The surface this nanobody comes to cover is a stretch of β-strands and neighbouring loops on a DUF1349 domain-containing protein, where aromatic side chains lie among polar and charged ones.

Target sequence: MCSLTGAERDNGHFYYRSLPGDEKFLVTVNVQGKYNARYDQGGLMLRINEKNWIKCGVEYVDDKVTPLVDGKQFASVVVTVNGWSDWSIVSTDSPDVLKLRVGREKEAIHIEYAEGENGEFKMMRLAYFPVIDEKQSLMVGIMCASPYKDSHGFDVEFEKFNII

Starting nanobody: ELQLVESGGGLVQAGGSLTVSCAASGRISNILAMAWSRQAPGKERELVAGIFSSGQTNYADTVKGRFTISRDNAKNTLYLQMNSLKPEDTAMYYCAAAVLDPRYFGERYEYWGQGTQVTVSG

Co-folded model of the target and the binder:
Amino acid sequence: MCSLTGAERDNGHFYYRSLPGDEKFLVTVNVQGKYNARYDQGGLMLRINEKNWIKCGVEYVDDKVTPLVDGKQFASVVVTVNGWSDWSIVSTDSPDVLKLRVGREKEAIHIEYAEGENGEFKMMRLAYFPVIDEKQSLMVGIMCASPYKDSHGFDVEFEKFNII
Amino acid sequence: ELQLVESGGGLVQAGGSLTVSCAASGRISNILAMAWSRQAPGKERELVAGIFSSGQTNYADTVKGRFTISRDNAKNTLYLQMNSLKPEDTAMYYCAAAVLDPRYFGERYEYWGQGTQVTVSG
């Protein structure tokens, strides 16, 4: 369960394993959250440092700046390299569970998602994420956040979290 | 801090064309999406067009086919090219950005410009 409450920008929780920076891997997880506030989110994070990380998963978006048709749960990817971020986002049917599968092959990160327990995986993002220093660790894990200022937190469950 | 400054508004005859611009300056590295919204007198502000950092675009049905959003990354400038303008397009046009703080999980912010007036006369 992941819940965020904080007047001082308590942004969330990250539970991870450290891997060698150049390691090939495949990580999977099933995410089920009771999202209720703007920018509630749950998913996976790959992190080297403040300026180099990827997060993906469900994000609850309901604002008038993001060019979306309806405010709802979205499958979301943020890629940050050398402090520069980009964002990929797709609508979902607000499934009861979102499945994530993220793989690394050298400098390529493959990000896939599936809607529902029996859903078929779809490619969401192929990202360039360079090997900066082979001796530098890469954190790979599950994350959740509830960053909106009036948030009271939310419940999220992670099942079948596995790194191979 | 990120600053957004619109320009290029003005008076145009129905059927005409106009391009509005939005110059972004300051902390621009974590802009996730930019958009144009508009507000006519007595109406709610509505999203007109948006562009994600990926380059993906989306348009309101009322402008689809007539308006084009684009971004010049070298100049950090967002454009909205408006063709086949109608009196119903008369509004204050606002530039907006969704921005991420790149530290831990990133807080989301939205920034708005002060707007530029577009008036379409029949």

Residues are numbered sequentially along each chain, not by an antibody scheme. Every structure and every effect of a mutation described here is computed rather than measured. Each mutant is made from the running best, initially the starting nanobody, which has no reliably predicted position on the target.

## L100→Q

How does the L100→Q mutant bind compared with the running best? It is predicted to bind more weakly. A greasy CDR3 side chain becomes a polar amide, but neither version is placed reliably enough for contacts to explain the loss.

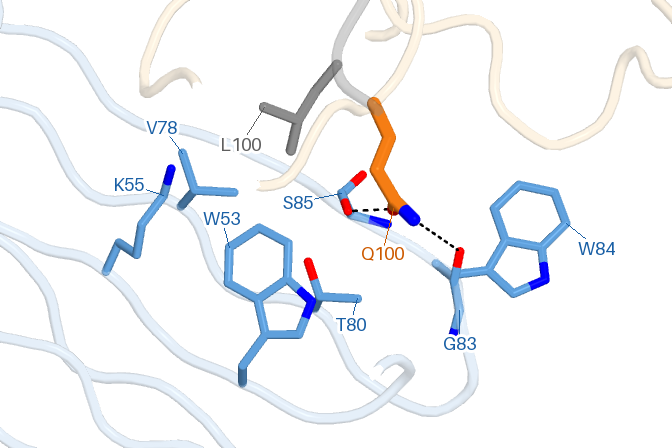
L100→Q, with the old side chain in gray, the new one in orange, and target residues including W53, W84 and S85 in blue. Only one of the repeated predictions is pictured each time, with dashes for its possible hydrogen bonds; the text follows the consensus of the predictions, so the two can differ.

## G50→S

Is predicted binding worse or better with G50→S? Worse. Serine adds a small polar side chain to CDR2 and restricts its backbone, though with both poses uncertain the cause stays open.

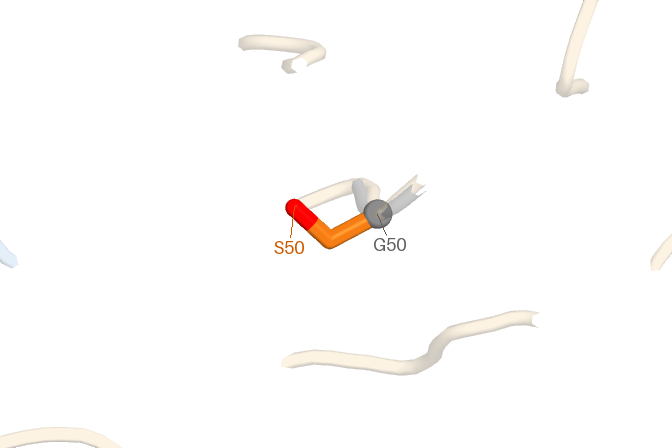
G50→S, with the old binder laid onto the new pose and no target residue near enough to draw.

## S54→G

If S54→G were made, would binding suffer? Yes, it is expected to. CDR2 loses a hydroxyl and gains flexibility, and there is still no dependable interface to interpret.

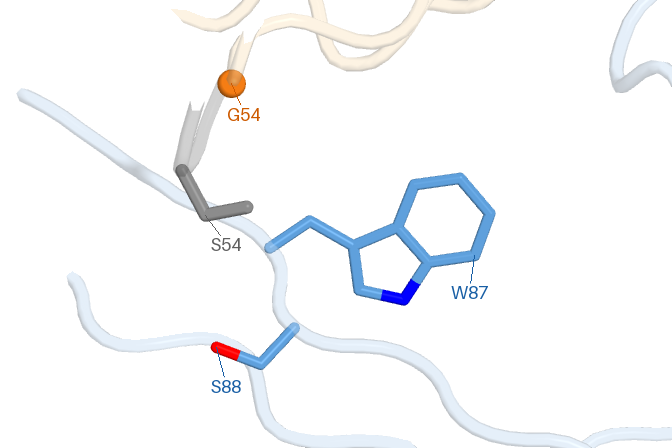
S54→G beside target W87 and S88.

## P102→L/E107→V

Is computed binding lower or higher after P102→L/E107→V? Lower. CDR3 trades a rigid ring and a negative charge for two hydrophobic side chains. The pose remains unsettled, and neither mutation can be blamed alone.

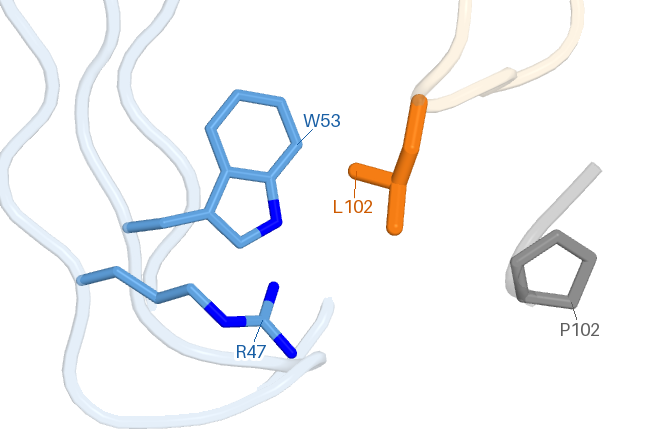
P102→L near target R47 and W53, with the old binder overlaid on the new pose.

## L32→P

How does the L32→P mutant compare with the running best? Its modelled binding is weaker. Proline removes a backbone hydrogen-bond donor and might distort CDR1, but no trustworthy contacts are available to test that idea.

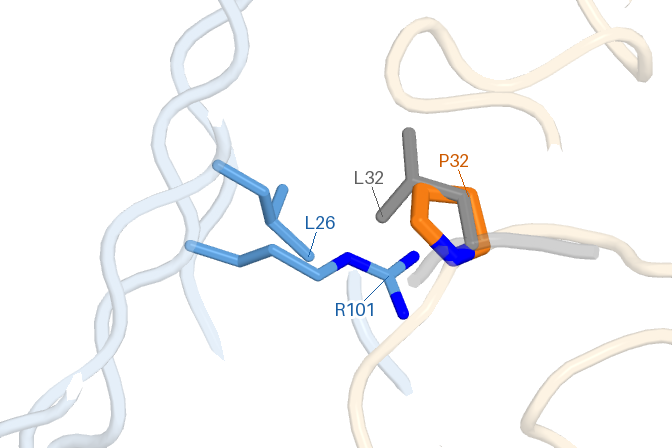
L32→P near target L26 and R101, with the old binder laid onto the new pose.

## N58→D

Does N58→D make predicted binding worse or better? Worse. This CDR2 side chain keeps its shape and acquires a negative charge, whose partners on the target, if any, are unknown.

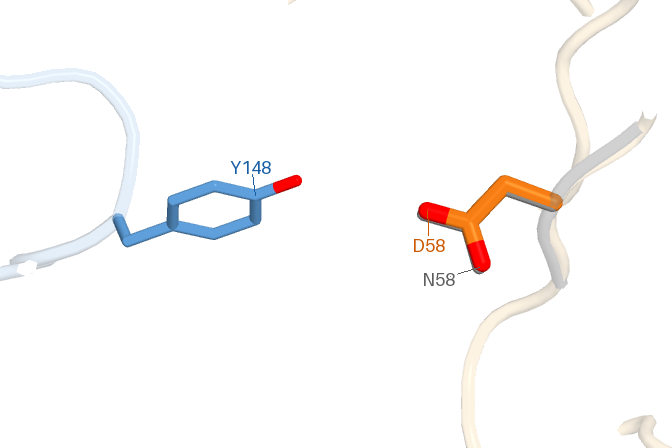
N58→D near target Y148, with the old binder superimposed on the new pose.

## R108→E

Would binding suffer with R108→E? Yes, according to the prediction. A positive charge in CDR3 turns negative, but neither version docks convincingly enough to reveal a broken interaction.

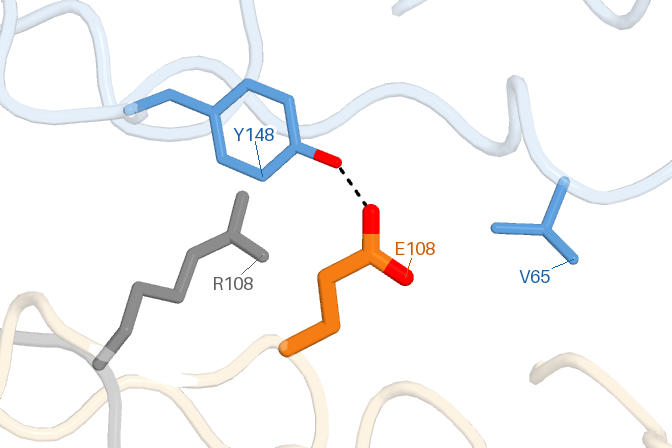
R108→E near target V65 and Y148, with the old binder overlaid on the new pose.

## E107→W

Is modelled binding lower or higher after E107→W? Lower. A bulky aromatic replaces an acid in CDR3 without settling the pose, so contacts offer no explanation. The starting nanobody remains the running best.

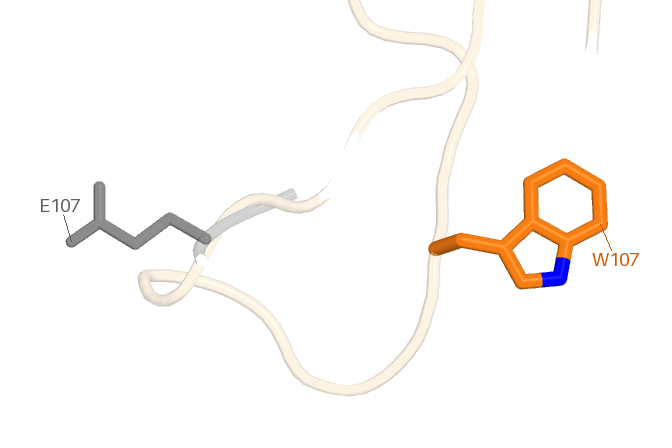
E107→W, with the old binder laid onto the new pose and no target residue within drawing range.

## A98→L

How does the A98→L mutant bind relative to the running best? It is predicted to bind far more tightly. The nanobody now takes a defined position, with L98 in CDR3 resting against target Y39 and W87. Leucine reaches farther than alanine, and probably supplies a hydrophobic anchor against these aromatic rings. The mutation is carried forward.

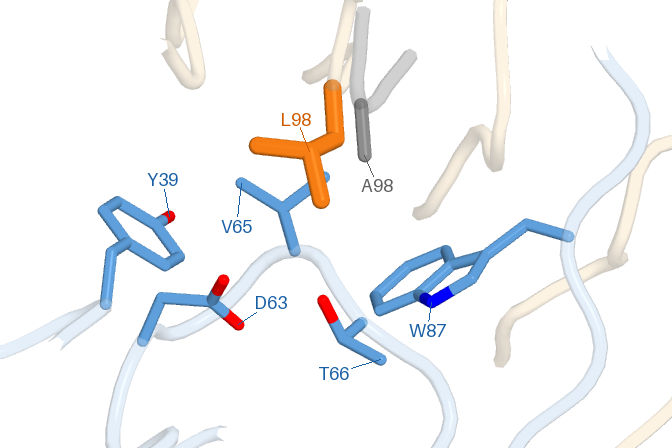
A98→L among target Y39, D63, V65, T66 and W87.

## R103→G

Is computed binding worse or better with R103→G? Worse. The CDR3 arginine lies against target E50, whereas glycine only grazes target R47. Binder P102 also loses its backbone hydrogen bond to target W53, and binder F105 leaves target M45 and W53.

New contacts, from binder L32 to target S85 and binder E107 to target P147, do not compensate. A long, positive side chain beside an acidic residue may help hold the loop in place, and R103 stays.

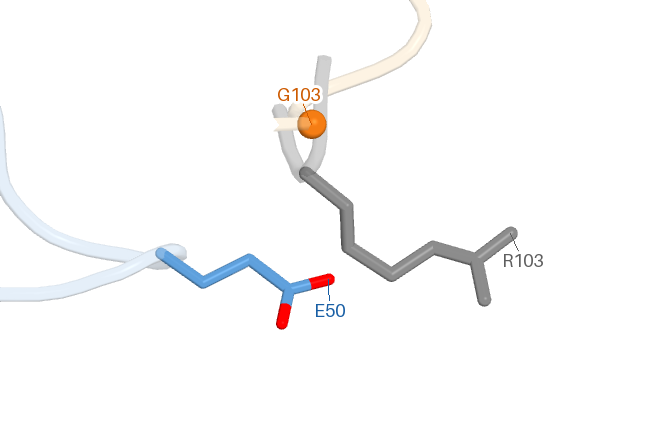
R103→G beside target E50.

## S29→N/F105→G

If S29→N/F105→G were made, would binding suffer? No, it is predicted to improve. In CDR1, N29 keeps serine's contact with target W84, adds a hydrogen bond to the backbone of target G83, and pairs backbone to backbone with target S85. Binder I28 now meets target W84 too.

In CDR3, F105 lies against target G12, F14, M45, W53 and M143, while its replacement merely brushes target Q41, M45, W53 and K55. Meanwhile, binder R103 gains a backbone hydrogen bond to target R47. The new bonds may outweigh the lost packing, or glycine may let the loop settle. Neither mutation is tested alone, and both are kept.

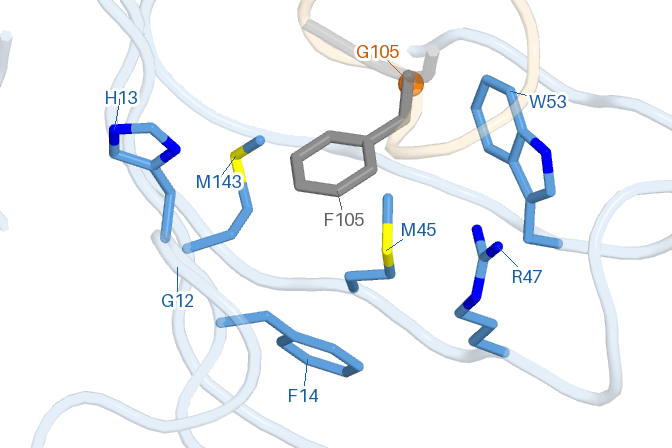
F105→G with target residues including F14, M45, W53 and M143.

## A33→Y

Is predicted binding lower or higher after A33→Y? Higher. This CDR1 position touches target W87 both before and after, so no new partner explains the gain. Tyrosine plausibly covers more of the tryptophan than alanine's methyl group can. It joins the running best.

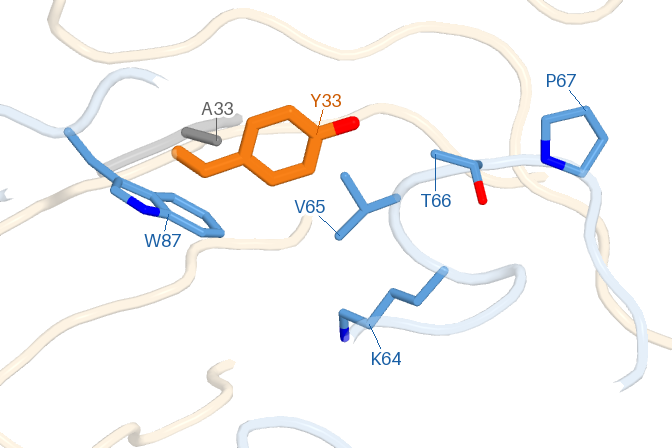
A33→Y with target K64, V65, T66, P67 and W87.

## Y33→P/Y104→F

How does the Y33→P/Y104→F mutant compare with the running best? It is expected to bind far more weakly. Beforehand, binder Y33 rests on target W87, and Y104 in CDR3 lightly touches target M45. Afterwards, the nanobody has no reliable placement. Proline removes an aromatic ring and constrains the backbone, which seems more disruptive than losing a hydroxyl at 104, but the two effects cannot be separated.

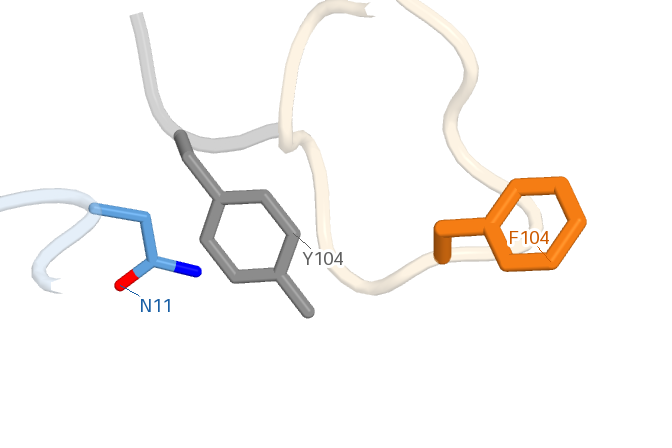
Y104→F near target N11, with the mutant laid onto the earlier design's pose.

## P102→L

Is modelled binding worse or better with P102→L alone? Far worse. Leucine contacts target W53 and G83, but proline's backbone hydrogen bond to W53 disappears. So do the backbone bonds from binder R103 to target R47 and binder G106 to target Q41, along with binder L100's contact with target S85.

Binder L32 picks up target S85 and D86, and the backbone of binder G105 bonds to target K55, without making up the difference. Proline's ring probably holds CDR3 in a shape that lines up its backbone with the target.

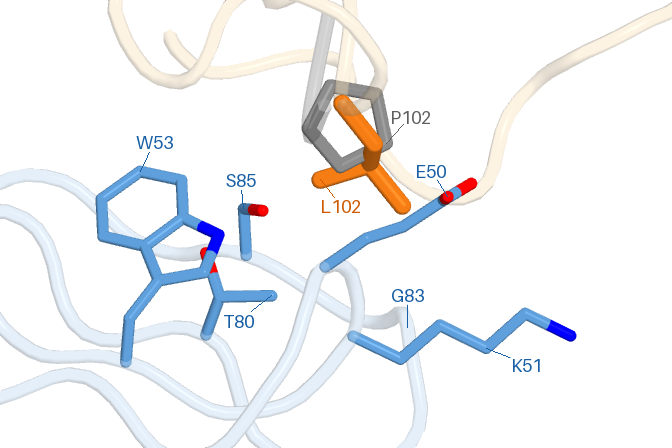
P102→L with target residues including E50, W53 and G83.

## P102→L/R103→E

Would binding suffer with P102→L/R103→E? Yes, the predicted loss is large. Binder L102 again lies against target W53 without proline's backbone bond. Binder E103 finds no lasting partner, giving up arginine's contact with target E50 and its backbone bond to target R47.

The links from binder L47, L100 and G106 to target K64, S85 and Q41, respectively, also go, while binder L32 and E107 gain target S85 and P147. Glutamate may be repelled by target E50, but P102→L is already very damaging alone, so the charge reversal's share is unclear.

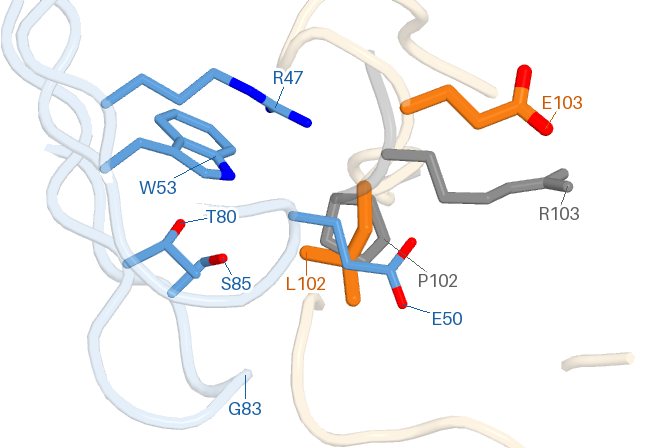
P102→L/R103→E with target residues including R47, E50 and W53.

## What the predictions favor

The best design overall carries S29→N/A33→Y/A98→L/F105→G. It is predicted to bind far better than the starting nanobody, with moderate confidence in the modelled interface.

Final nanobody: ELQLVESGGGLVQAGGSLTVSCAASGRINNILYMAWSRQAPGKERELVAGIFSSGQTNYADTVKGRFTISRDNAKNTLYLQMNSLKPEDTAMYYCAALVLDPRYGGERYEYWGQGTQVTVSG

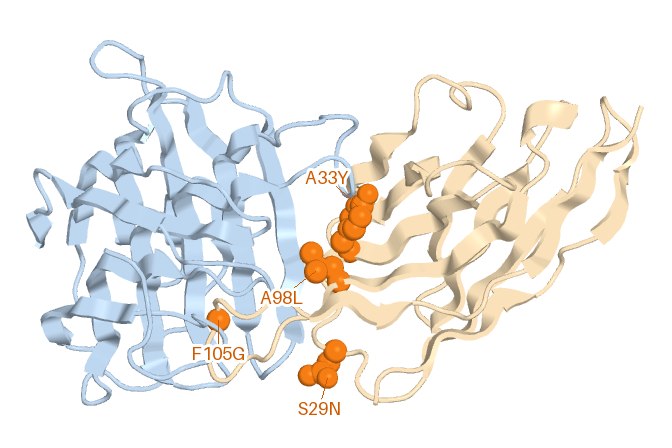
The final complex, with the target pale blue, the binder pale orange, and side chains that differ from the start as orange spheres.

The predictions favor hydrophobic cover for target Y39 and W87. Leucine at binder position 98 reaches both and brings the clearest gain. Tyrosine does better than alanine at binder position 33, where it joins binder L32 and F52 against target W87.

They also favor hydrogen bonds involving the backbone. The binder's small amide residues N29 and N30 engage target G83 and S85, while the backbones of binder P102, R103 and G106 bond to target W53, R47 and Q41. That argues for proline at 102 and arginine at 103, with hydrophobic L100 nearby against target W53 and S85. Glycine at 105 is favored in company with N29.

Complementary charges complete the modelled interface, with binder R108 pairing with target E59, despite the like charge of target K55 nearby, and binder E110 with target R38.

The changes to avoid are those that strip R103 of its side chain or appear to reshape the loops, such as leucine at 102 and possibly proline at 33. On this surface, the predictions do not reward extra packing that comes at the cost of CDR3's backbone hydrogen bonds.